Scientist: How does a small helical protein hold a surface where greasy strand residues lie among charged side chains and polar loops? The target is an immunoglobulin V-set domain-containing protein from Amniota, and the binder has 66 residues.

Target sequence: MYELVCFPTLGLYTVNAVYGDTITMPCRLEVPDGLMFGKWKYEMPNGSPVFIAFRSSTKKNVQYDDVPEYKDRLSLSENYTLSIKNARISDEKRFVCMLVTEDDVFEEPTIVKVFSK

Starting binder: MSPEERRRRVEKAMEILERKFGDNYDEALSFLSSLLAFLRDEGRGPEDERVVQELMREIEEAKRRQ

Predicted starting complex, target first:
């Protein structure tokens, strides 16, 4: 695939990572007024979500879900960028950032591709 | 807040959550769990926490029927 197609709209963003490197996925949603918290999940092939990280907008408090595959590999920044250390082929998933306000939930997917050095 | 008002708010919020998440009760429960954590971090009163906990119970009941 020669081209990354990156729209300002949801659903088309891809992050390319090299095996063993850190994957960096910015949340490309504009931060809404009244943000309460943000989360990240990935989608299983059957469509089921697996939640992996949470950060409150009012605290520097970050919580990582107990997902053995990602133990000690995740970092979620204050601007909701998710980093995954030591990229593996199994990290090729559809990840979704979620920004939550009192009135709405905003989501944006990111597709991770991992390839050899 | 009276028990009747709390129940009415729970029912209204459940209607909104069902429209937003549909039958994806796992997403709804994860959302509410995170909202509860946020409310505790903000130091909000126990009434707001009770409303969220009631919503979680209602969604757990709906999930069992699925």
């Amino acid at each position: 695939m020669y081209e990354l197609v990156c729209f300002p709209t949801l659903g088309l963003y891809t992050v390319n990572a090299v095996y063993g490197d850190t994957i960096t996925m910015p949340c490309r949603l504009e931060v809404p007024d009244g943000l309460m918290f943000g989360k990240w999940k990935y989608e299983m092939p059957n469509g089921s979500p697996v939640f992996i990280a949470f950060r409150s907008s009012t605290k520097k408090n970050v919580q990582y879900d107990d997902v053995p595959e990602y133990k000690d590999r995740l970092s979620l920044s204050e601007n909701y960028t998710l980093s995954i250390k030591n990229a593996r082929i199994s990290d090729e998933k559809r990840f979704v950032c979620m920004l939550v306000t009192e009135d709405d939930v905003f989501e944006e997917p990111t597709i991770v591709k991992v390839f050899s050095k | 807040m009276s028990p009747e008002e709390r129940r009415r708010r729970v029912e209204k919020a459940m209607e909104i959550l069902e429209r937003k998440f549909g039958d994806n009760y796992d997403e709804a429960l994860s959302f509410l769990s995170s909202l509860l954590a946020f409310l505790r971090d903000e130091g909000r009163g126990p009434e707001d926490e009770r409303v969220v906990q009631e919503l979680m119970r209602e969604i757990e009941e709906a999930k069992r029927r699925q």

Colleague: It has to cover the hydrocarbon while giving nearby charges suitable partners. All the structures and outcomes here are computed, and none is measured. Initially, the binder's second helix lays F31, L35 and F38 over a patch formed by the target's M36, F37, V100 and V105. Binder S30 and S34 hydrogen-bond to target K39, while binder E27 and K20 form salt bridges with target K41 and D104, respectively.

Scientist: What happens with R9I in the first helix and S34G in the second?

Colleague: The modelled interface improves. Binder R9 has no lasting contact, whereas isoleucine grazes target M36 and E102. Glycine gives up the serine's hydrogen bond to target K39 and only brushes F37 and F54. Elsewhere, binder R8 and K12 engage target E102, and the S30 backbone bonds to target K39, although binder K20 leaves target V105 and F31 leaves target F37. The helices may be settling differently, but neither swap can claim the credit alone. This mutant becomes the incumbent.

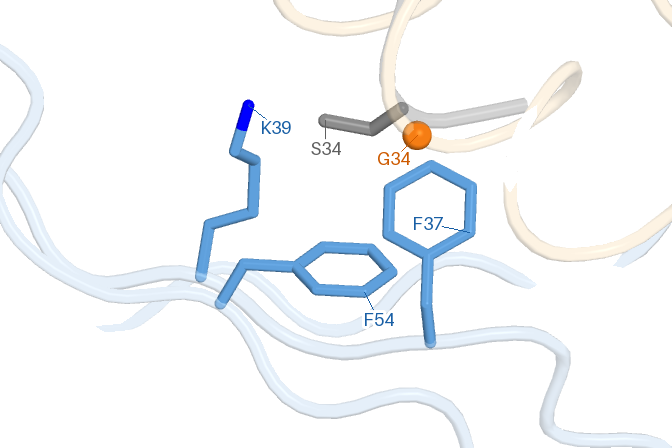
Binder swap S34G near target F37, K39 and F54, with the old side chain gray, the new one orange and target residues blue. In every panel, a dashed line is a polar contact in that particular model; the discussion ignores those that don't recur across predictions.

Scientist: And E27Y with D41Y, both on the second helix?

Colleague: That mutant is far less likely to bind, by the model, and has no reliable placement. In the incumbent, E27 pairs with target K41 and D41 hydrogen-bonds to target S56 and T58. Replacing both carboxylates with bulky, neutral rings plausibly disrupts these polar attachments, though their shares are unknown.

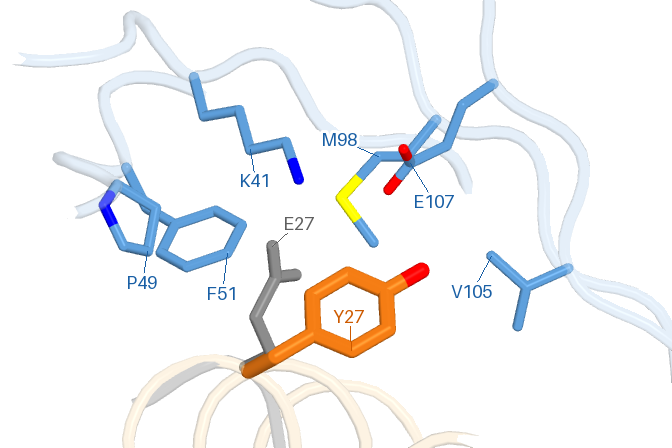
E27Y laid onto the incumbent's pose, with target K41, P49, F51, M98, V105 and E107.

Scientist: What about F38S alone?

Colleague: It is predicted to be severely damaging, leaving the binder's position uncertain. The phenylalanine rests against target M36, and a small, polar serine presumably cannot cover that greasy side chain. F38 stays.

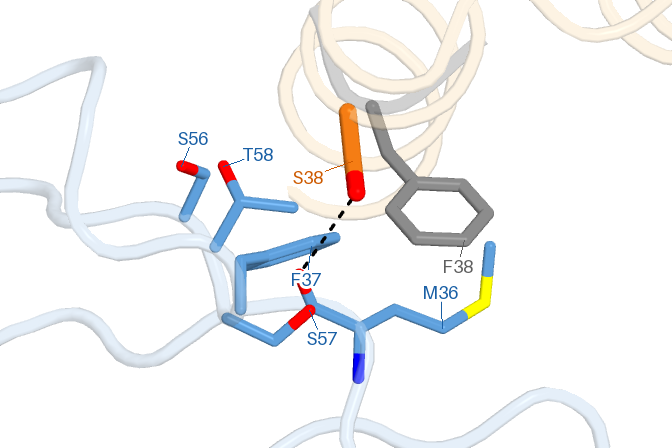
F38S with target M36, F37, S56, S57 and T58.

Scientist: How does F31V with D41T fare?

Colleague: The predicted effect is strongly negative, again without a dependable pose. Binder F31 lies on target V100 and V105, which a short valine may struggle to reach. Threonine also removes the carboxylate that bonds to target S56 and T58. Either loss could matter, and neither swap is kept.

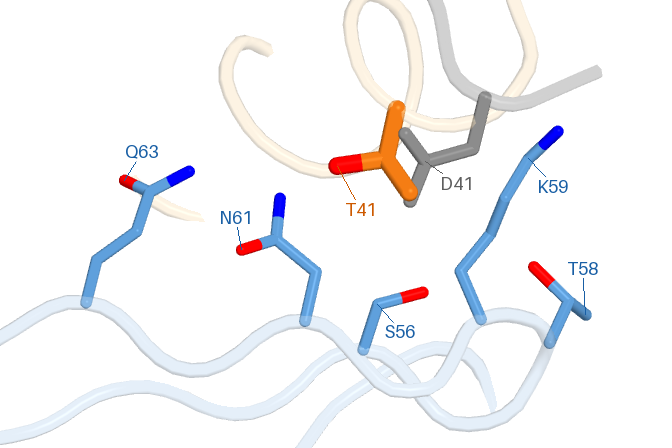
D41T with target S56, T58, K59, N61 and Q63.

Scientist: Suppose the second helix takes L35I and F38V.

Colleague: The pair is predicted to be tolerated, with no real gain, so the incumbent stands. Both positions still touch target M36, I35 also reaches F37, and binder D41 adds a hydrogen bond to target N61. Set beside the serine result, this suggests that position 38 needs nonpolar character but can do without a ring, at least next to I35.

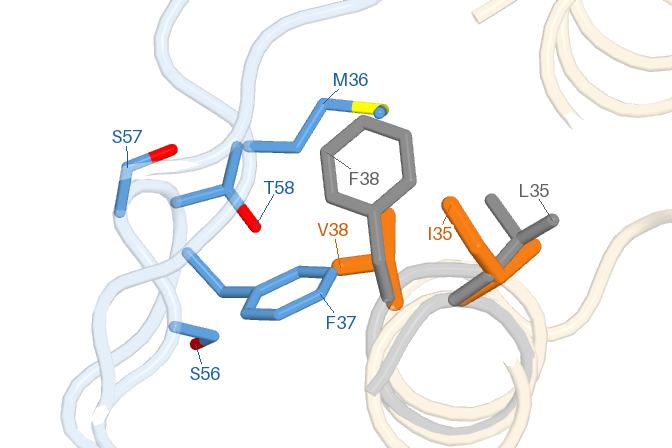
F38V and L35I with target M36, F37, S56, S57 and T58.

Scientist: What do K20L and L35Q do?

Colleague: This mutant is expected to be a much weaker binder, and no convincing arrangement emerges. Leucine cannot make K20's salt bridge to target D104, and glutamine puts a polar amide where L35 meets target M36. Both are plausible costs, and the pair is dropped.

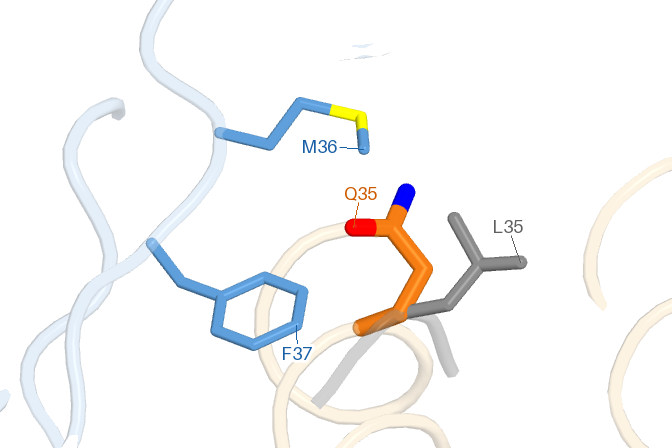
L35Q laid onto the incumbent's pose, with target M36 and F37.

Scientist: And S30G, on the second helix?

Colleague: The modelled interface improves greatly. Serine's side chain bonds to target K39 and touches F51; glycine keeps only the backbone bond to K39. However, binder S33 now hydrogen-bonds to that lysine, F38 reaches target F37, and D41 bonds to target N61. Glycine usually costs helix stability, but I infer that removing the side chain lets this helix sit better against the strands. The new incumbent carries G30.

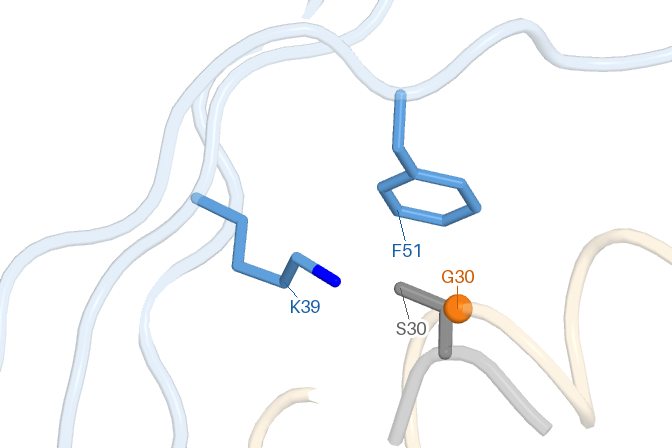
S30G with target K39 and F51.

Scientist: What follows from F21Q in the first helix together with D41E?

Colleague: The predicted effect is negative. Binder F21 skims target V105, and glutamine loses that touch. E41 stays against target K59 and N61 but trades the N61 hydrogen bond for bonds to S56 and K59. Meanwhile, binder K12 loses its salt bridges to target E102 and D103. That looser hold on the acidic loop may be the cost, though I cannot assign it to either swap. Neither is kept.

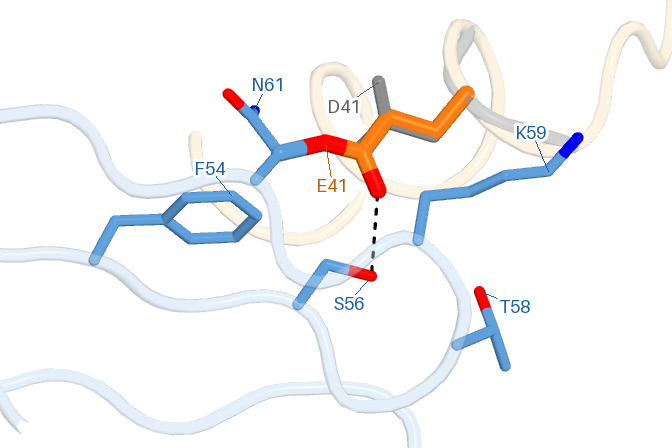
D41E with target F54, S56, T58, K59 and N61.

Scientist: What does R19A do to the first helix's contacts?

Colleague: With alanine there, the design is expected to be a weaker binder. Arginine bonds to the backbone of target D103 and forms a salt bridge with D104, and alanine does neither. Binder K12 also loses its bridge to target E102. This acidic stretch seems to reward a long, positive side chain, so R19 remains.

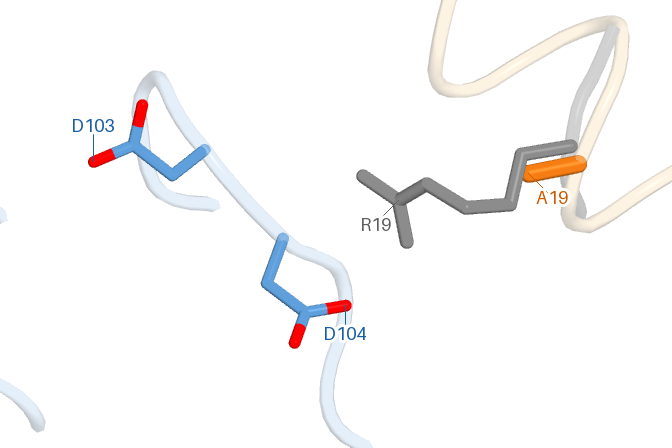
R19A with target D103 and D104.

Scientist: And F31L by itself?

Colleague: It is predicted to be damaging. Phenylalanine spans target V100 and V105, while leucine reaches only V100. Binder I16 picks up V105 and I9 meets target E102, apparently without compensating. Hydrophobicity alone seems insufficient here, and the incumbent keeps its ring.

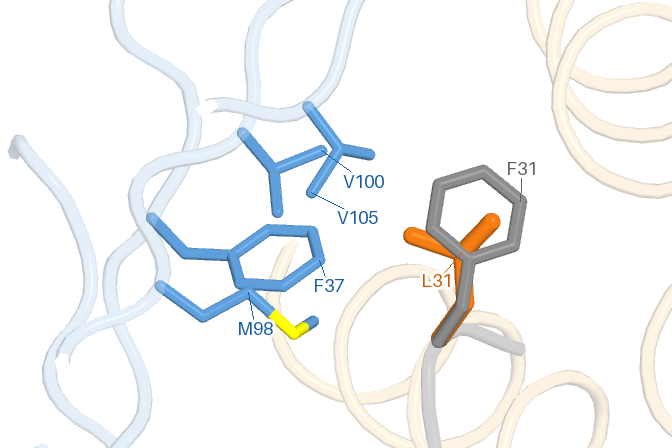
F31L with target F37, M98, V100 and V105.

Scientist: How about E11R in the first helix with F31Y?

Colleague: This mutant is more likely to bind, by the model, and becomes the incumbent. Tyrosine retains contact with both target valines, V100 and V105. Binder position 11 makes no lasting contact with either side chain, and I16 slips off target D104, so the contacts do not explain the gain. The charge reversal might suit the acidic loop from a distance, or the hydroxyl might help, but neither swap is isolated.

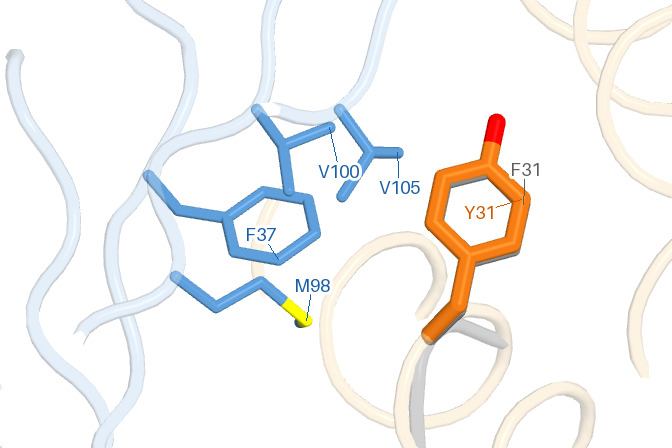
F31Y with target F37, M98, V100 and V105.

Scientist: What of D23R, in the loop after the first helix, combined with D41E?

Colleague: The modelled interface deteriorates, and the pair is set aside. Binder position 23 stays clear of the target before and after. E41 hydrogen-bonds to target S56, T58 and the N61 backbone, but leaves K59. Extra hydrogen bonds evidently do not guarantee a better prediction.

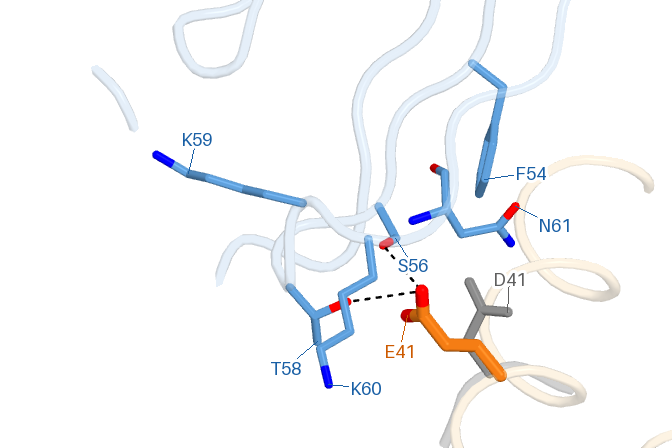
D41E with target F54, S56, T58, K59, K60 and N61.

Scientist: And D23R without the other swap?

Colleague: The predicted effect is again negative, so the previous result need not involve E41. Arginine still has no target partner. Binder L35 shifts from target F37 to M36, I9 leaves M36, and I16 meets target D104, none of which clearly explains the outcome. The aspartate may help shape the turn between the helices, and it stays.

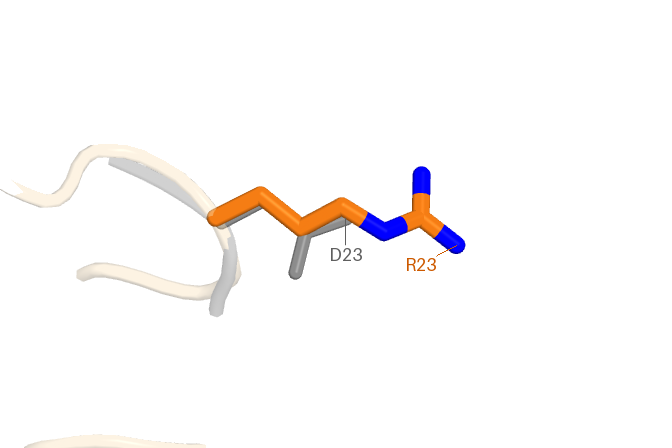
D23R, with no target residue close enough to be drawn.

Scientist: What if D41E comes with F38Y?

Colleague: By the model, that mutant is about as likely to bind as the incumbent, which is retained. Y38 covers target M36 and F37 as phenylalanine does, and binder L35 adds contact with M36. E41 moves its hydrogen bonding from target N61 to S56 and T58. This polar region appears to offer an acid alternative partners.

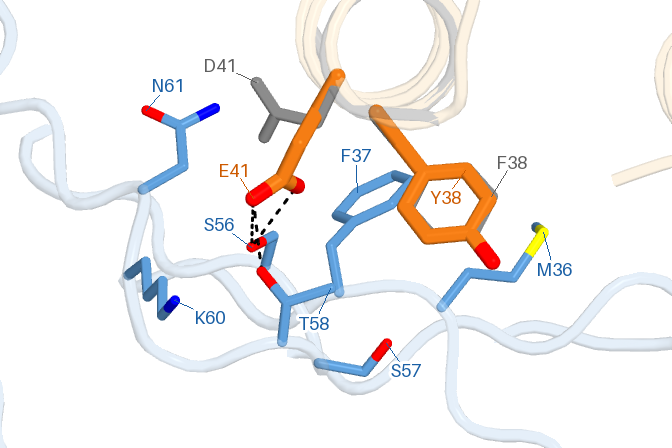
D41E and F38Y with target M36, F37, S56, S57, T58, K60 and N61.

Scientist: How does K20L do alongside Q53E in the third helix?

Colleague: Together they are predicted to be damaging and are not adopted. Leucine exchanges the salt bridge with target D104 for nonpolar contact with V105, while binder position 53 has no steady contact either way. Both mutants containing K20L fare worse, which suggests the charge pair matters, although each includes a second swap.

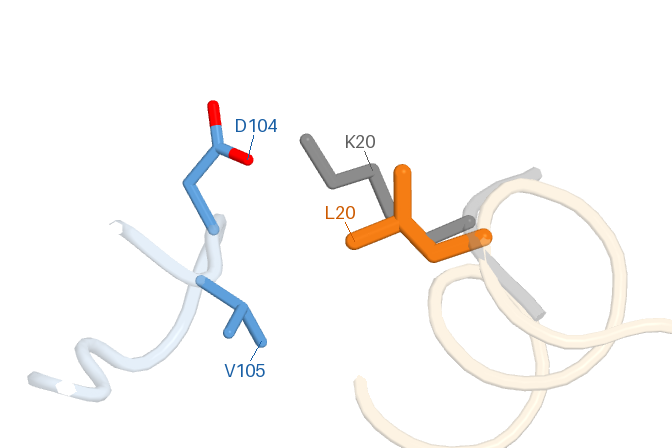
K20L with target D104 and V105.

Scientist: And I9H with F38M?

Colleague: The modelled interface deteriorates sharply, so the incumbent holds. Binder I9 sits against target M36, whereas the more polar histidine only grazes E102. M38 still contacts target M36 and F37, but binder D41 loses its bond to target N61. Uncovering part of M36 may hurt, as may methionine's flexibility; the two cannot be separated.

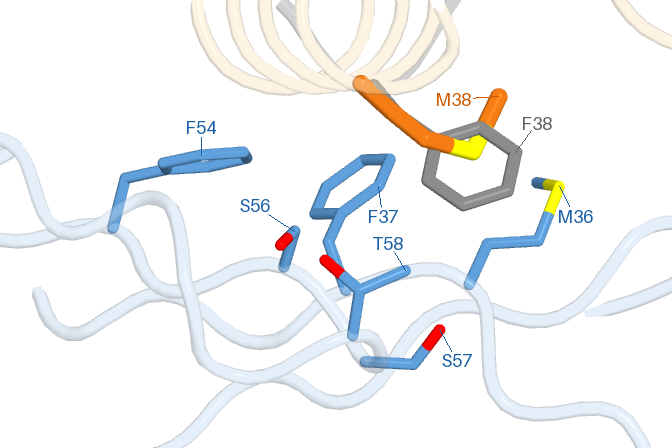
F38M with target M36, F37, F54, S56, S57 and T58.

Scientist: What does F38Y do alone?

Colleague: It is predicted to be tolerated, without an advantage, and F38 is kept. The ring still lies on target M36 and F37, binder I16 gains contact with target D104, and the hydroxyl seems to add little. Since the outcome is similar with D41E present, that swap also looks roughly neutral beside Y38.

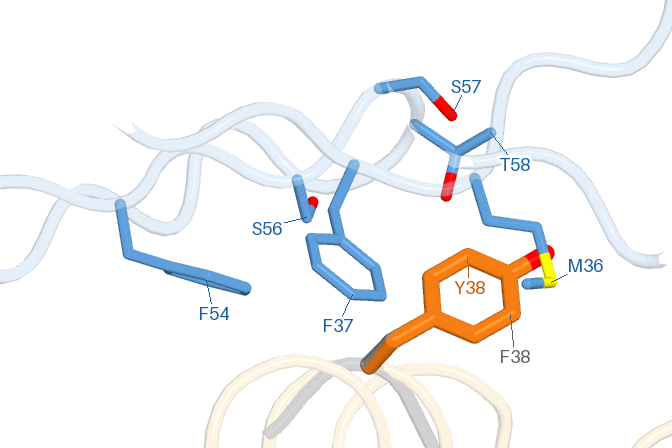
F38Y with target M36, F37, F54, S56, S57 and T58.

Scientist: What about R8Y and K12R in the first helix?

Colleague: That mutant is expected to be a weaker binder. Tyrosine replaces R8's salt bridge to target E102 with glancing contacts at E102 and D103. R12 keeps the bridge to D103 but loses lysine's bridge to E102, and binder I9 leaves target M36. Leaving E102 without a charged partner is a plausible cause, with both swaps involved. Neither is carried forward.

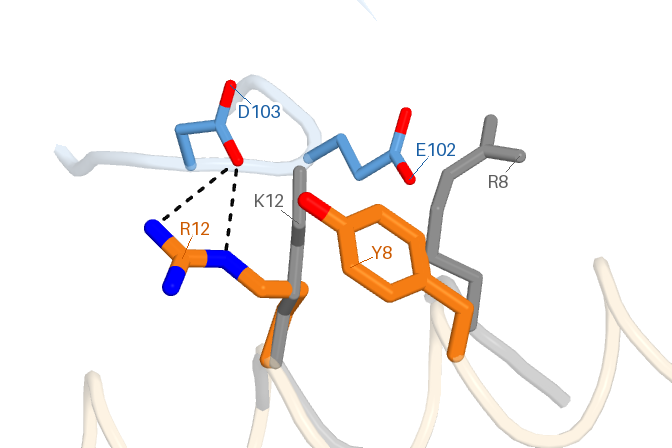
K12R and R8Y with target E102 and D103.

Scientist: Which design comes out best overall?

Colleague: The one carrying R9I, E11R, S30G, F31Y and S34G. It has a confidently modelled interface and is far more likely to bind, by the model, than the starting design.

Final binder: MSPEERRRIVRKAMEILERKFGDNYDEALGYLSGLLAFLRDEGRGPEDERVVQELMREIEEAKRRQ

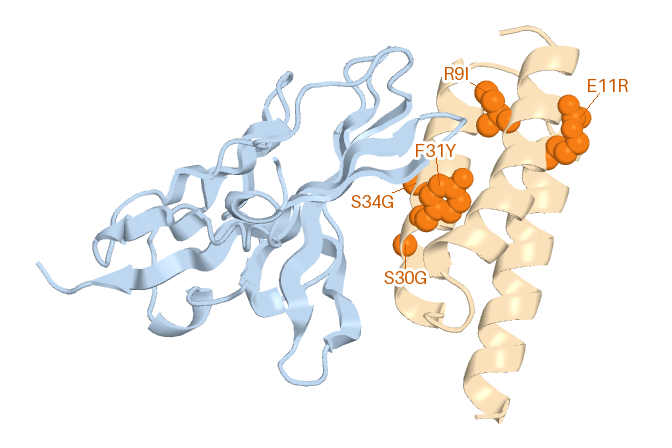
The whole final complex, with the target pale blue, the binder pale orange and side chains that differ from the start as orange spheres.

Scientist: So what does this target want from a binder?

Colleague: The predictions favor nonpolar cover for target M36 and F37, supplied by binder I9, L35 and F38, and an aromatic ring at binder position 31 spanning target V100 and V105. Position 38 accepts tyrosine, or valine alongside I35. They also favor very little bulk where the second helix passes target K39: glycine at binder position 30 has direct support, while glycine at 34 is supported only together with I9.

Around that center, they favor positive residues at binder positions 8, 12, 19 and 20 facing target E102, D103 and D104, with the clearest evidence for R19. Binder E27 pairs with target K41, and an acid at position 41 suits the polar region around target T58 and N61, though the need for either is inferred from paired swaps. The things to avoid are serine at binder position 38, a smaller aliphatic side chain at 31, removal of the charges facing the acidic loop, and arginine at 23, which is predicted to hurt even without touching the target.